Fitting a helical minibinder to a bacterial ThiamineS protein

The site on this bacterial ThiamineS protein posed a problem of mixed chemistry. Its strands and loops set greasy side chains beside arginines and asparagines, so a binder had to cover nonpolar surface while accommodating groups that prefer water or a polar partner.

The target sequence: MDVLIPTPLHSYTGSPRVQAHGETLSGLLDDLDRQFPGIRFRIVDEQNRMRPNMRCFVNNAAVFDLGLPLKESDEVVIVQALSGG

The starting binder, 94 residues long: DNEEFRDDLRYAFDFLDQITELLRRGGGEEMYRRYRRRIRRARRDFRRLRARFLRNGGNVTDDDRADFRRDFRNLTRIYIDIIRELERRRRRRQ

A model of the two together, with the target as the first chain:
């Protein structure tokens, strides 16, 4: 499935858009980390919680549950806050 | 949750800013002019949604959630179109 990568993480991916796969959101993040070592830790902490400045949208809705099942037709967008709010 | 929706709106505006910056860095003025109207409309749609949410005392409704999904989908389509055009331009230079 397509995953849209926020600008600050382009240093890991080299691209704003990458292909990744997973049966859950957690599995998707594991696949991303396998391709781009270190990227998972930029998105979630050691307790598998989204970092305060990170948000993941699946099919245009924010998702906080890393166990959420995914389909290959799903659209995943990762967004990072760039400026203090 | 009302706080979550408030954060979702903030992230959507940050996404808009990131798309605008990508467009300016990668595409220059010509490409910026091509997408300018779509970006303005997308930003206006999120401003209207935020204004309605705030007018309702910061209490999110089912209509707010539905409108967020629609507007976020539109924003993502703009981003994908921009990425595809930037990729085409990179190929022509090589």
């Amino acid at each position: 499935m397509d995953v849209l990568i926020p600008t600050p993480l382009h240093s890991y991916t080299g691209s704003p858009r990458v292909q990744a796969h997973g049966e859950t959101l957690s599995g998707l993040l594991d696949d991303l980390d396998r391709q781009f070592p270190g990227i998972r830790f930029r998105i979630v902490d050691e307790q598998n919680r989204m970092r305060p400045n990170m948000r993941c949208f699946v099919n245009n809705a924010a998702v906080f549950d890393l166990g959420l099942p995914l389909k290959e037709s799903d659209e995943v967008v990762i967004v990072q806050a760039l400026s203090g709010g | 949750d009302n706080e979550e929706f408030r954060d979702d709106l903030r992230y959507a505006f940050d996404f808009l800013d990131q798309i605008t910056e990508l467009l300016r860095r990668g595409g220059g003025e010509e490409m910026y002019r091509r997408y300018r109207r779509r970006i303005r409309r997308a930003r206006r749609d999120f401003r209207r949604l935020r204004a309605r949410f705030l007018r309702n005392g910061g209490n999110v409704t089912d209509d707010d959630r539905a409108d967020f999904r629609r507007d976020f989908r539109n924003l993502t389509r703009i981003y994908i179109d921009i990425i595809r055009e930037l990729e085409r331009r990179r190929r022509r230079r090589q």

The binder met the target with its first and third helices, and each step tried one or more replacements on the current lead, the best design so far. All structures and effects on binding came from a predictive model and were not measured.

Step 1 was F15->V, in the first helix, where the phenylalanine rested on the target's V77 and V79. Once it was introduced, the predicted interaction weakened. The complex could no longer be placed with confidence, perhaps because valine was too short to reach those strand residues.

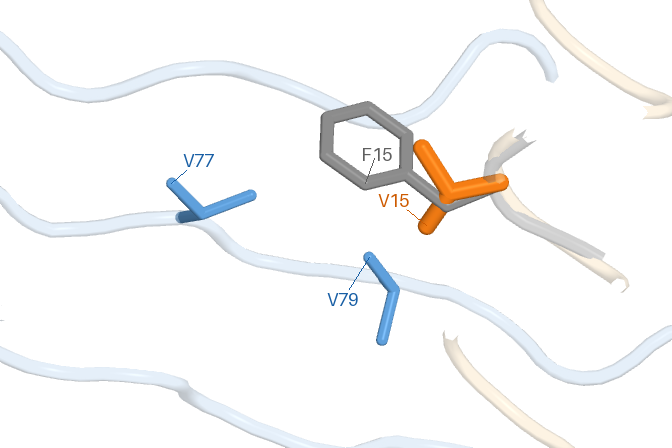
F15->V beside target V77 and V79, with the old side chain gray, the new one orange and target residues blue. In every panel, a dashed line is a polar contact in that particular model; the text goes by what most predictions agree on, which may be fewer bonds.

Step 2, R69->F/F72->Y, moved to the third helix. Both old residues touched the target's N60, and the ring at 72 also met target F57 and V77. Introducing the pair sharply lowered predicted affinity and left the binding mode uncertain. Burying a tyrosine hydroxyl may have been costly, but the changes could not be separated.

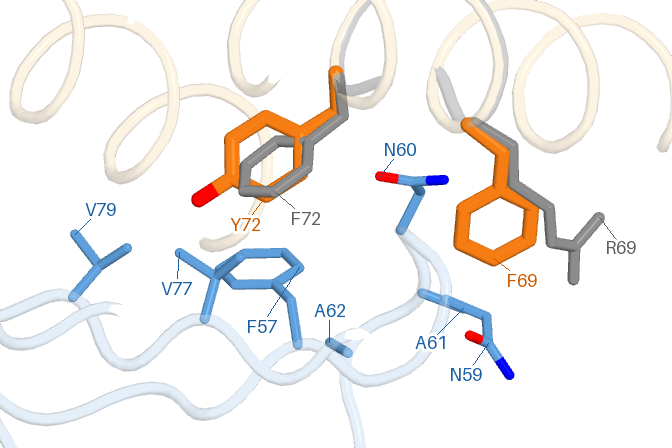
R69->F/F72->Y laid onto the earlier pose, near target F57, N60 and V77.

Step 3, R69->Y/R73->L, exchanged two arginines lying against the target's N60. When these went into the binder, predicted affinity fell steeply. No reliable pose emerged; bulky, less polar groups may have suited that asparagine loop poorly.

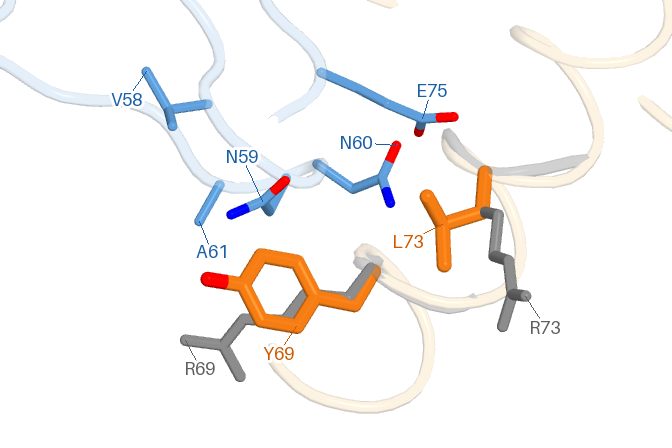
R69->Y/R73->L laid onto the earlier pose, near target N59, N60 and A61.

Step 4 was D8->T/E21->Q, in the first helix. The aspartate formed a salt bridge with target R55 and touched target F57, while the glutamate had no steady partner. The variant was predicted to bind more strongly and became the current lead. T8 gave up the bridge and sat against target F57 and A62, and Q21 grazed target L82. Shedding charge near nonpolar surface plausibly helped, though neither replacement could be credited alone.

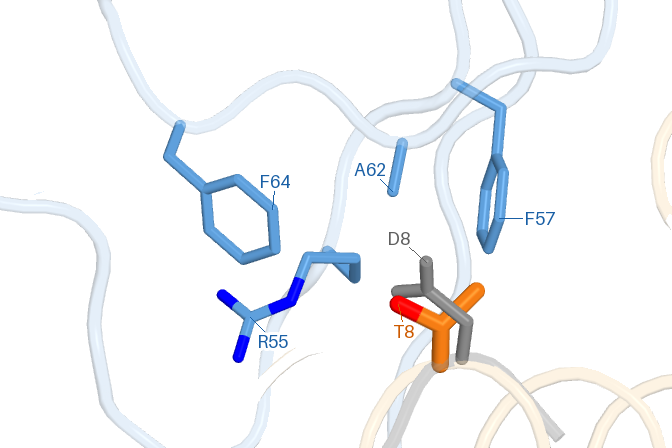
D8->T with target R55, F57, A62 and F64.

Step 5, Y11->G, removed a first-helix ring that spread over target N53, M54, R55, V79 and A81 and hydrogen-bonded to the backbone of target P52. Predicted binding improved, and this replacement was carried forward. Glycine only skimmed target R55, F57 and V79, and neighboring binder residues lost contacts too, so the contacts did not explain the gain.

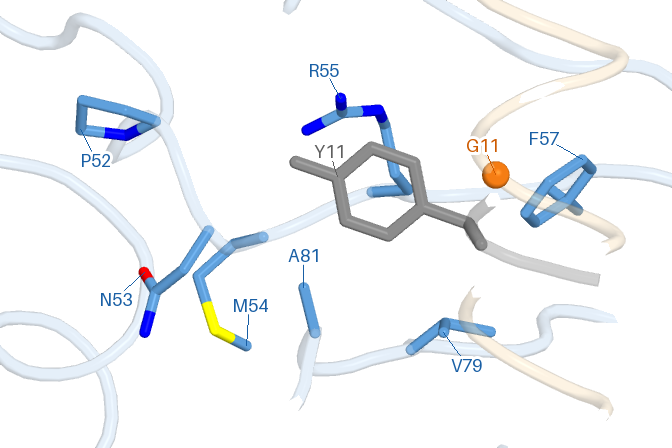
Y11->G with target P52, N53, M54, R55, V79 and A81.

Step 6 was E4->G/F72->Q. The glutamate leaned on target F64, and the phenylalanine on target F57, N60 and V77. Predicted affinity afterward stood far below that of the current lead, with no trustworthy pose. Putting a polar amide in the ring's place was a likely cause, though the glycine may have contributed.

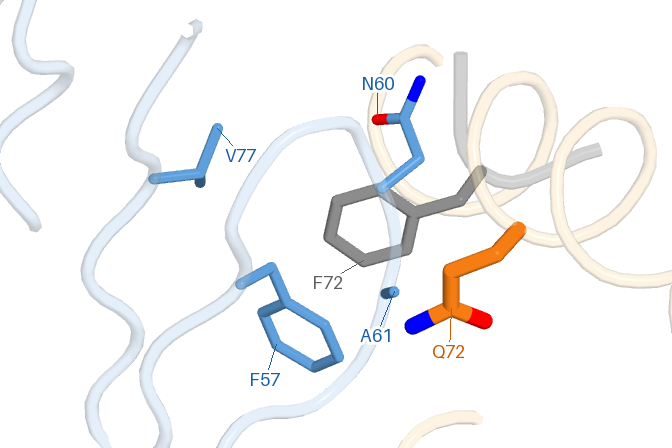
F72->Q with target F57, N60 and V77.

Step 7, G11->F/R69->Q, changed the barely engaged glycine and an arginine resting on target N60. Once both were in, the modelled interaction persisted about unaltered, and the current lead stayed. F11 recovered much of the original tyrosine's footprint, and Q69 met target N60 and A61. Unless the effects cancelled, a ring at 11 was tolerable but unnecessary.

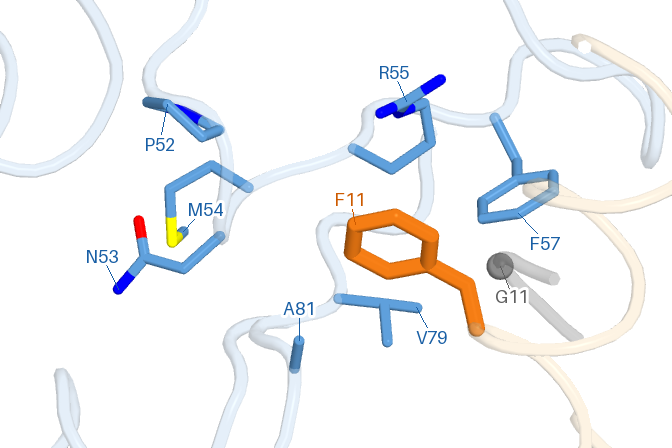
G11->F with target N53, M54, R55, V79 and A81.

Step 8 was T8->V, at a threonine that now touched target A62. Introducing it lowered predicted affinity, even though valine kept that contact and also reached target F64. The two side chains are similar in shape, so the hydroxyl may have mattered at this edge, although no hydrogen bond to the target showed why.

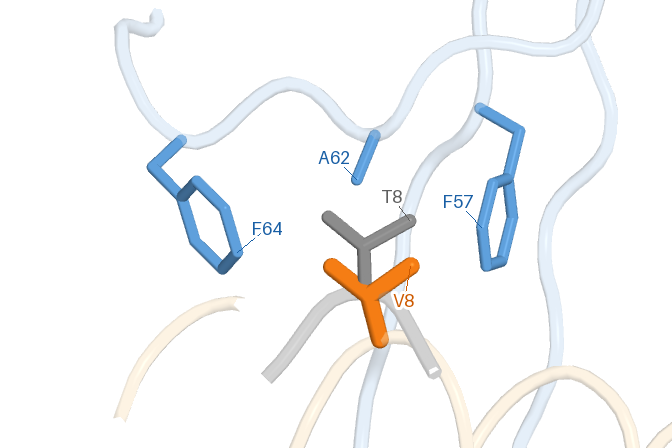
T8->V with target F57, A62 and F64.

Step 9, R73->S, shortened a third-helix arginine that by now only brushed target N60. With serine in the binder, predicted affinity roughly held, and the replacement was not kept. Serine brushed the same residue, suggesting that neither length nor charge was needed.

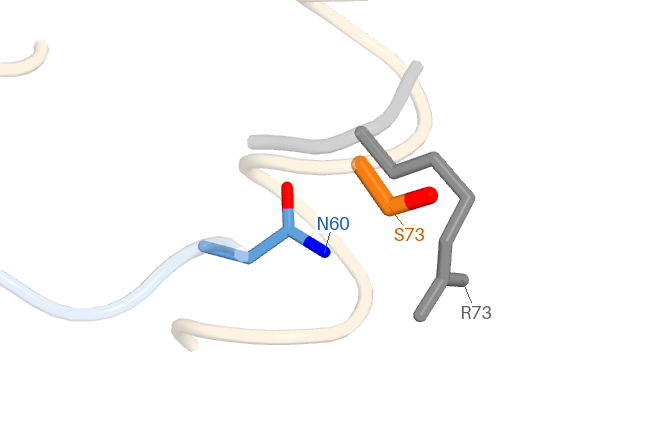
R73->S beside target N60.

Step 10 was F15->W/Y79->F. The phenylalanine covered target V77 and V79; the third-helix tyrosine lay on target L4 and hydrogen-bonded to the backbone of target I5. The variant was predicted to bind far less strongly. W15 kept both valines and added target L4, while F79 stayed on that leucine without the hydrogen bond. Crowding, the missing hydroxyl or both could have been responsible.

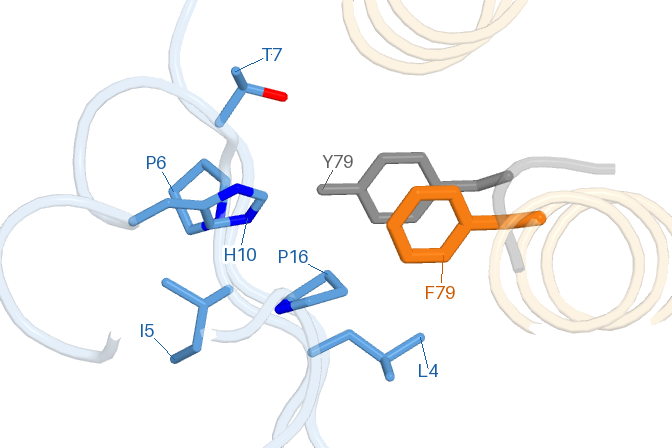
Y79->F with target L4, I5 and P6.

Step 11, R73->L, returned to the arginine at the fringe of target N60. Predicted binding worsened. Leucine made the same faint contact, which explained little, but the contrast with serine suggested that this rim position preferred a polar group.

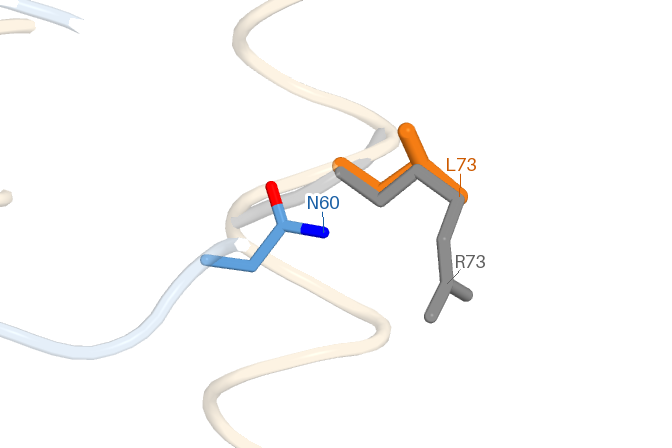
R73->L beside target N60.

Step 12 was D17->N, neutralizing a first-helix aspartate that scarcely reached target L82. Predicted affinity stood about level with that of the current lead, which was retained. Asparagine was just as peripheral, and binder R10 moved away from the like charge of target R55 without evident benefit.

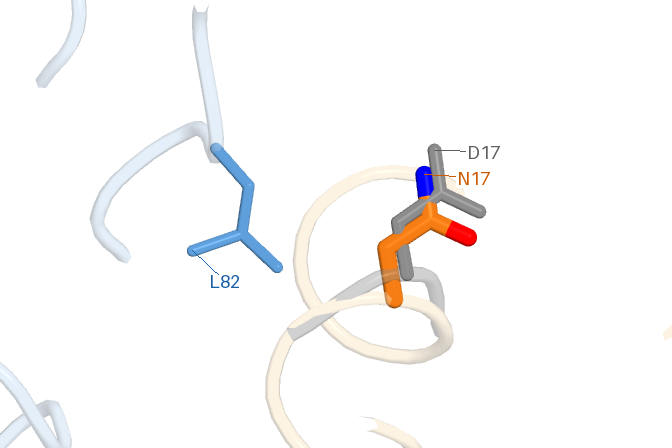
D17->N beside target L82.

Step 13, A12->V, enlarged a first-helix alanine in light contact with target F57. Once it was introduced, the predicted interaction weakened. Valine found no steady partner, binder F15 lost target V77, and binder Y79 lost target L4. The branched side chain may have nudged the helices out of position.

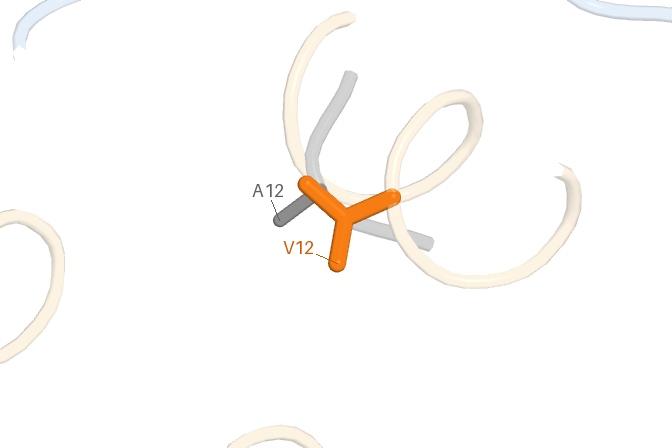
A12->V, with no target residue close enough to be drawn.

Step 14 was F72->N, changing only the ring that lay across target F57, N60 and V77. Introducing it cut predicted affinity severely, and the model could not settle on a pose. This isolated position 72 as important, most likely because a small amide could not cover the nonpolar strand surface.

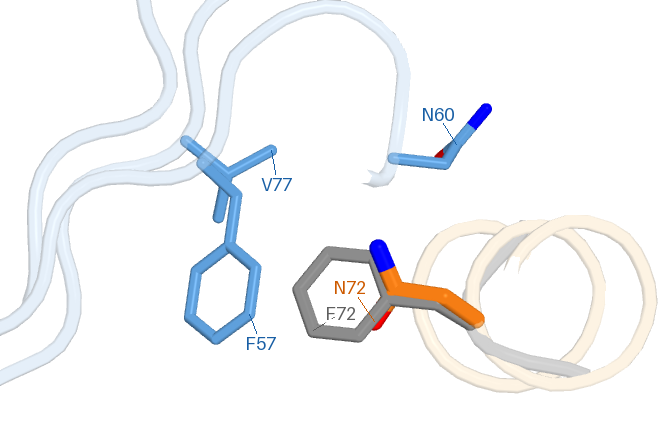
F72->N laid onto the earlier pose, with target F57, N60 and V77.

Step 15, A12->G/F72->Y, altered the alanine near target F57 and that same ring on target F57, N60 and V77. With both in the binder, predicted affinity dropped a long way and the pose was again uncertain. This echoed the earlier tyrosine variant, although glycine could also have loosened the first helix.

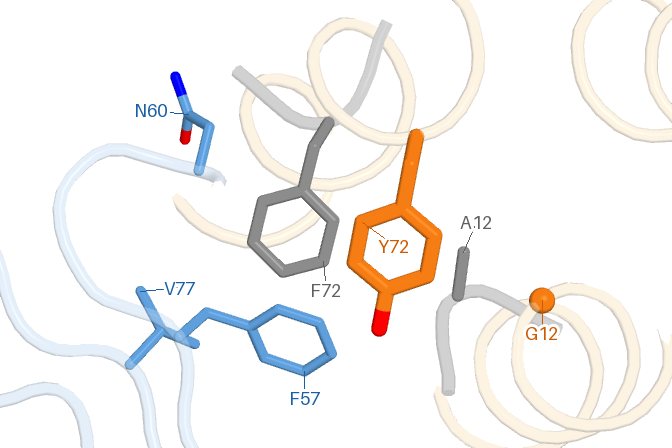
A12->G/F72->Y with target F57, N60 and V77.

Step 16 was D7->L, at a first-helix aspartate that bridged to target R55 and touched target F64. The variant was predicted to bind more strongly and became the current lead. Leucine lay against target F64, binder I83 reached target R17, and binder R10 drew away from target R55. A greasy partner for the aromatic ring was apparently worth more than the salt bridge.

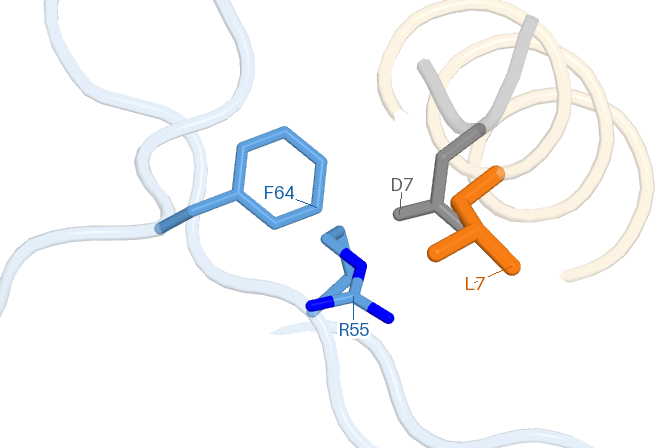
D7->L with target R55 and F64.

Step 17, F72->L/R84->L, changed the ring on target F57, N60 and V77 and a third-helix arginine close to the like-charged target R17. Predicted binding worsened greatly. L72 kept target F57 and N60 but lost V77, while L84 hardly met target R17. The shorter reach at 72 may have outweighed any relief of repulsion, though neither change was tested alone.

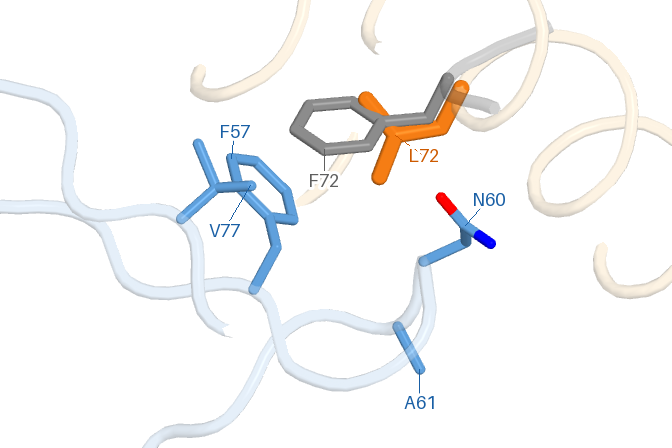
F72->L with target F57, N60 and V77.

Step 18 was L22->V/R25->T, late in the first helix. The leucine grazed target T7, and the arginine had no steady target contact. Predicted affinity stood above that of the current lead, so both were carried forward. The new residues were equally detached, and binder Y79 lost its hydrogen bond to the backbone of target I5. The contacts left this gain unexplained.

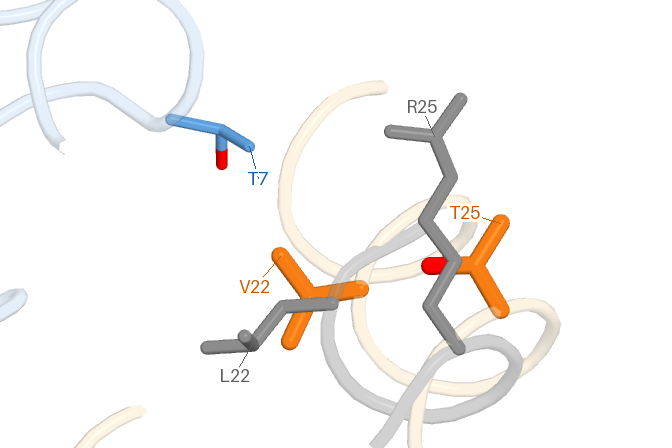
L22->V/R25->T near target T7.

Step 19, F68->N/R73->F, replaced a third-helix ring on target F57 and the arginine skimming target N60. Once these were introduced, the predicted interaction weakened drastically. N68 hydrogen-bonded to the backbone of target N60 but left F57, and F73 remained marginal. Binder E4 and R69 also lost their contacts. Lost aromatic packing and a greasy rim residue were both plausible causes.

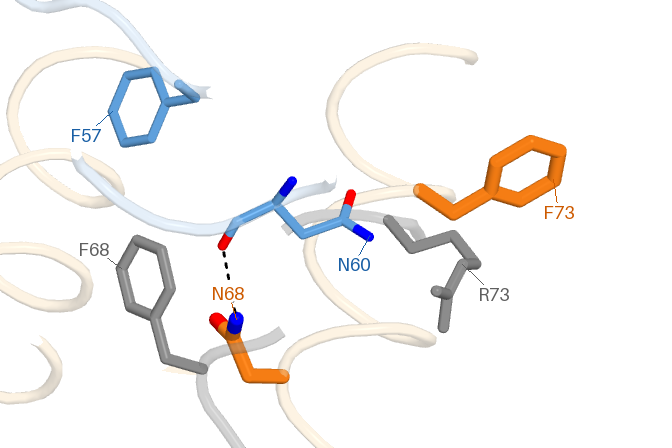
F68->N/R73->F with target F57 and N60.

The best design overall came from step 18 and carried D7->L/D8->T/Y11->G/E21->Q/L22->V/R25->T. It had a confidently modelled interface and was predicted to bind far better than the start.

Its sequence: DNEEFRLTLRGAFDFLDQITQVLRTGGGEEMYRRYRRRIRRARRDFRRLRARFLRNGGNVTDDDRADFRRDFRNLTRIYIDIIRELERRRRRRQ

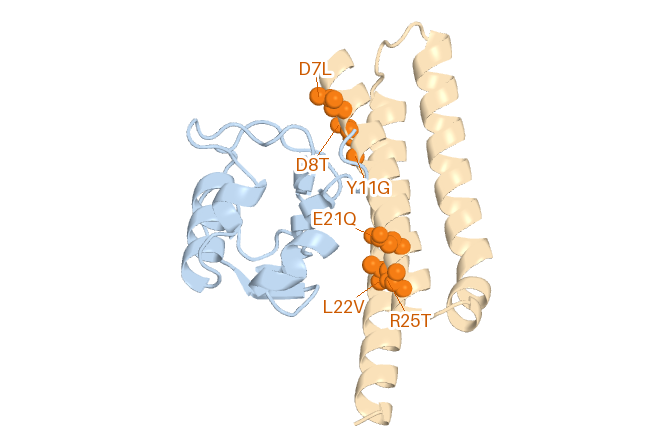
The final complex, with the target pale blue, the binder pale orange and side chains that differ from the start as orange spheres.

For this target, the predictions favored phenylalanines over the nonpolar strands: binder F72 on target F57, N60 and V77, binder F15 on target V77 and V79, and, less certainly, binder F68 on target F57. Every variant that altered one of these fared worse, although only positions 15 and 72 were changed alone. Around that core, they favored leucine at binder position 7 against target F64, threonine at 8 beside target A62, alanine at 12 and a polar residue at 73.

The predictions argued against shrinking the core rings or making them polar, against valine at binder positions 8 and 12, and against greasy groups at 73 beside the target's N60 loop. Neither the starting salt bridges to target R55 nor a large side chain at binder position 11 was needed, and extra contacts alone did not guarantee better predicted binding.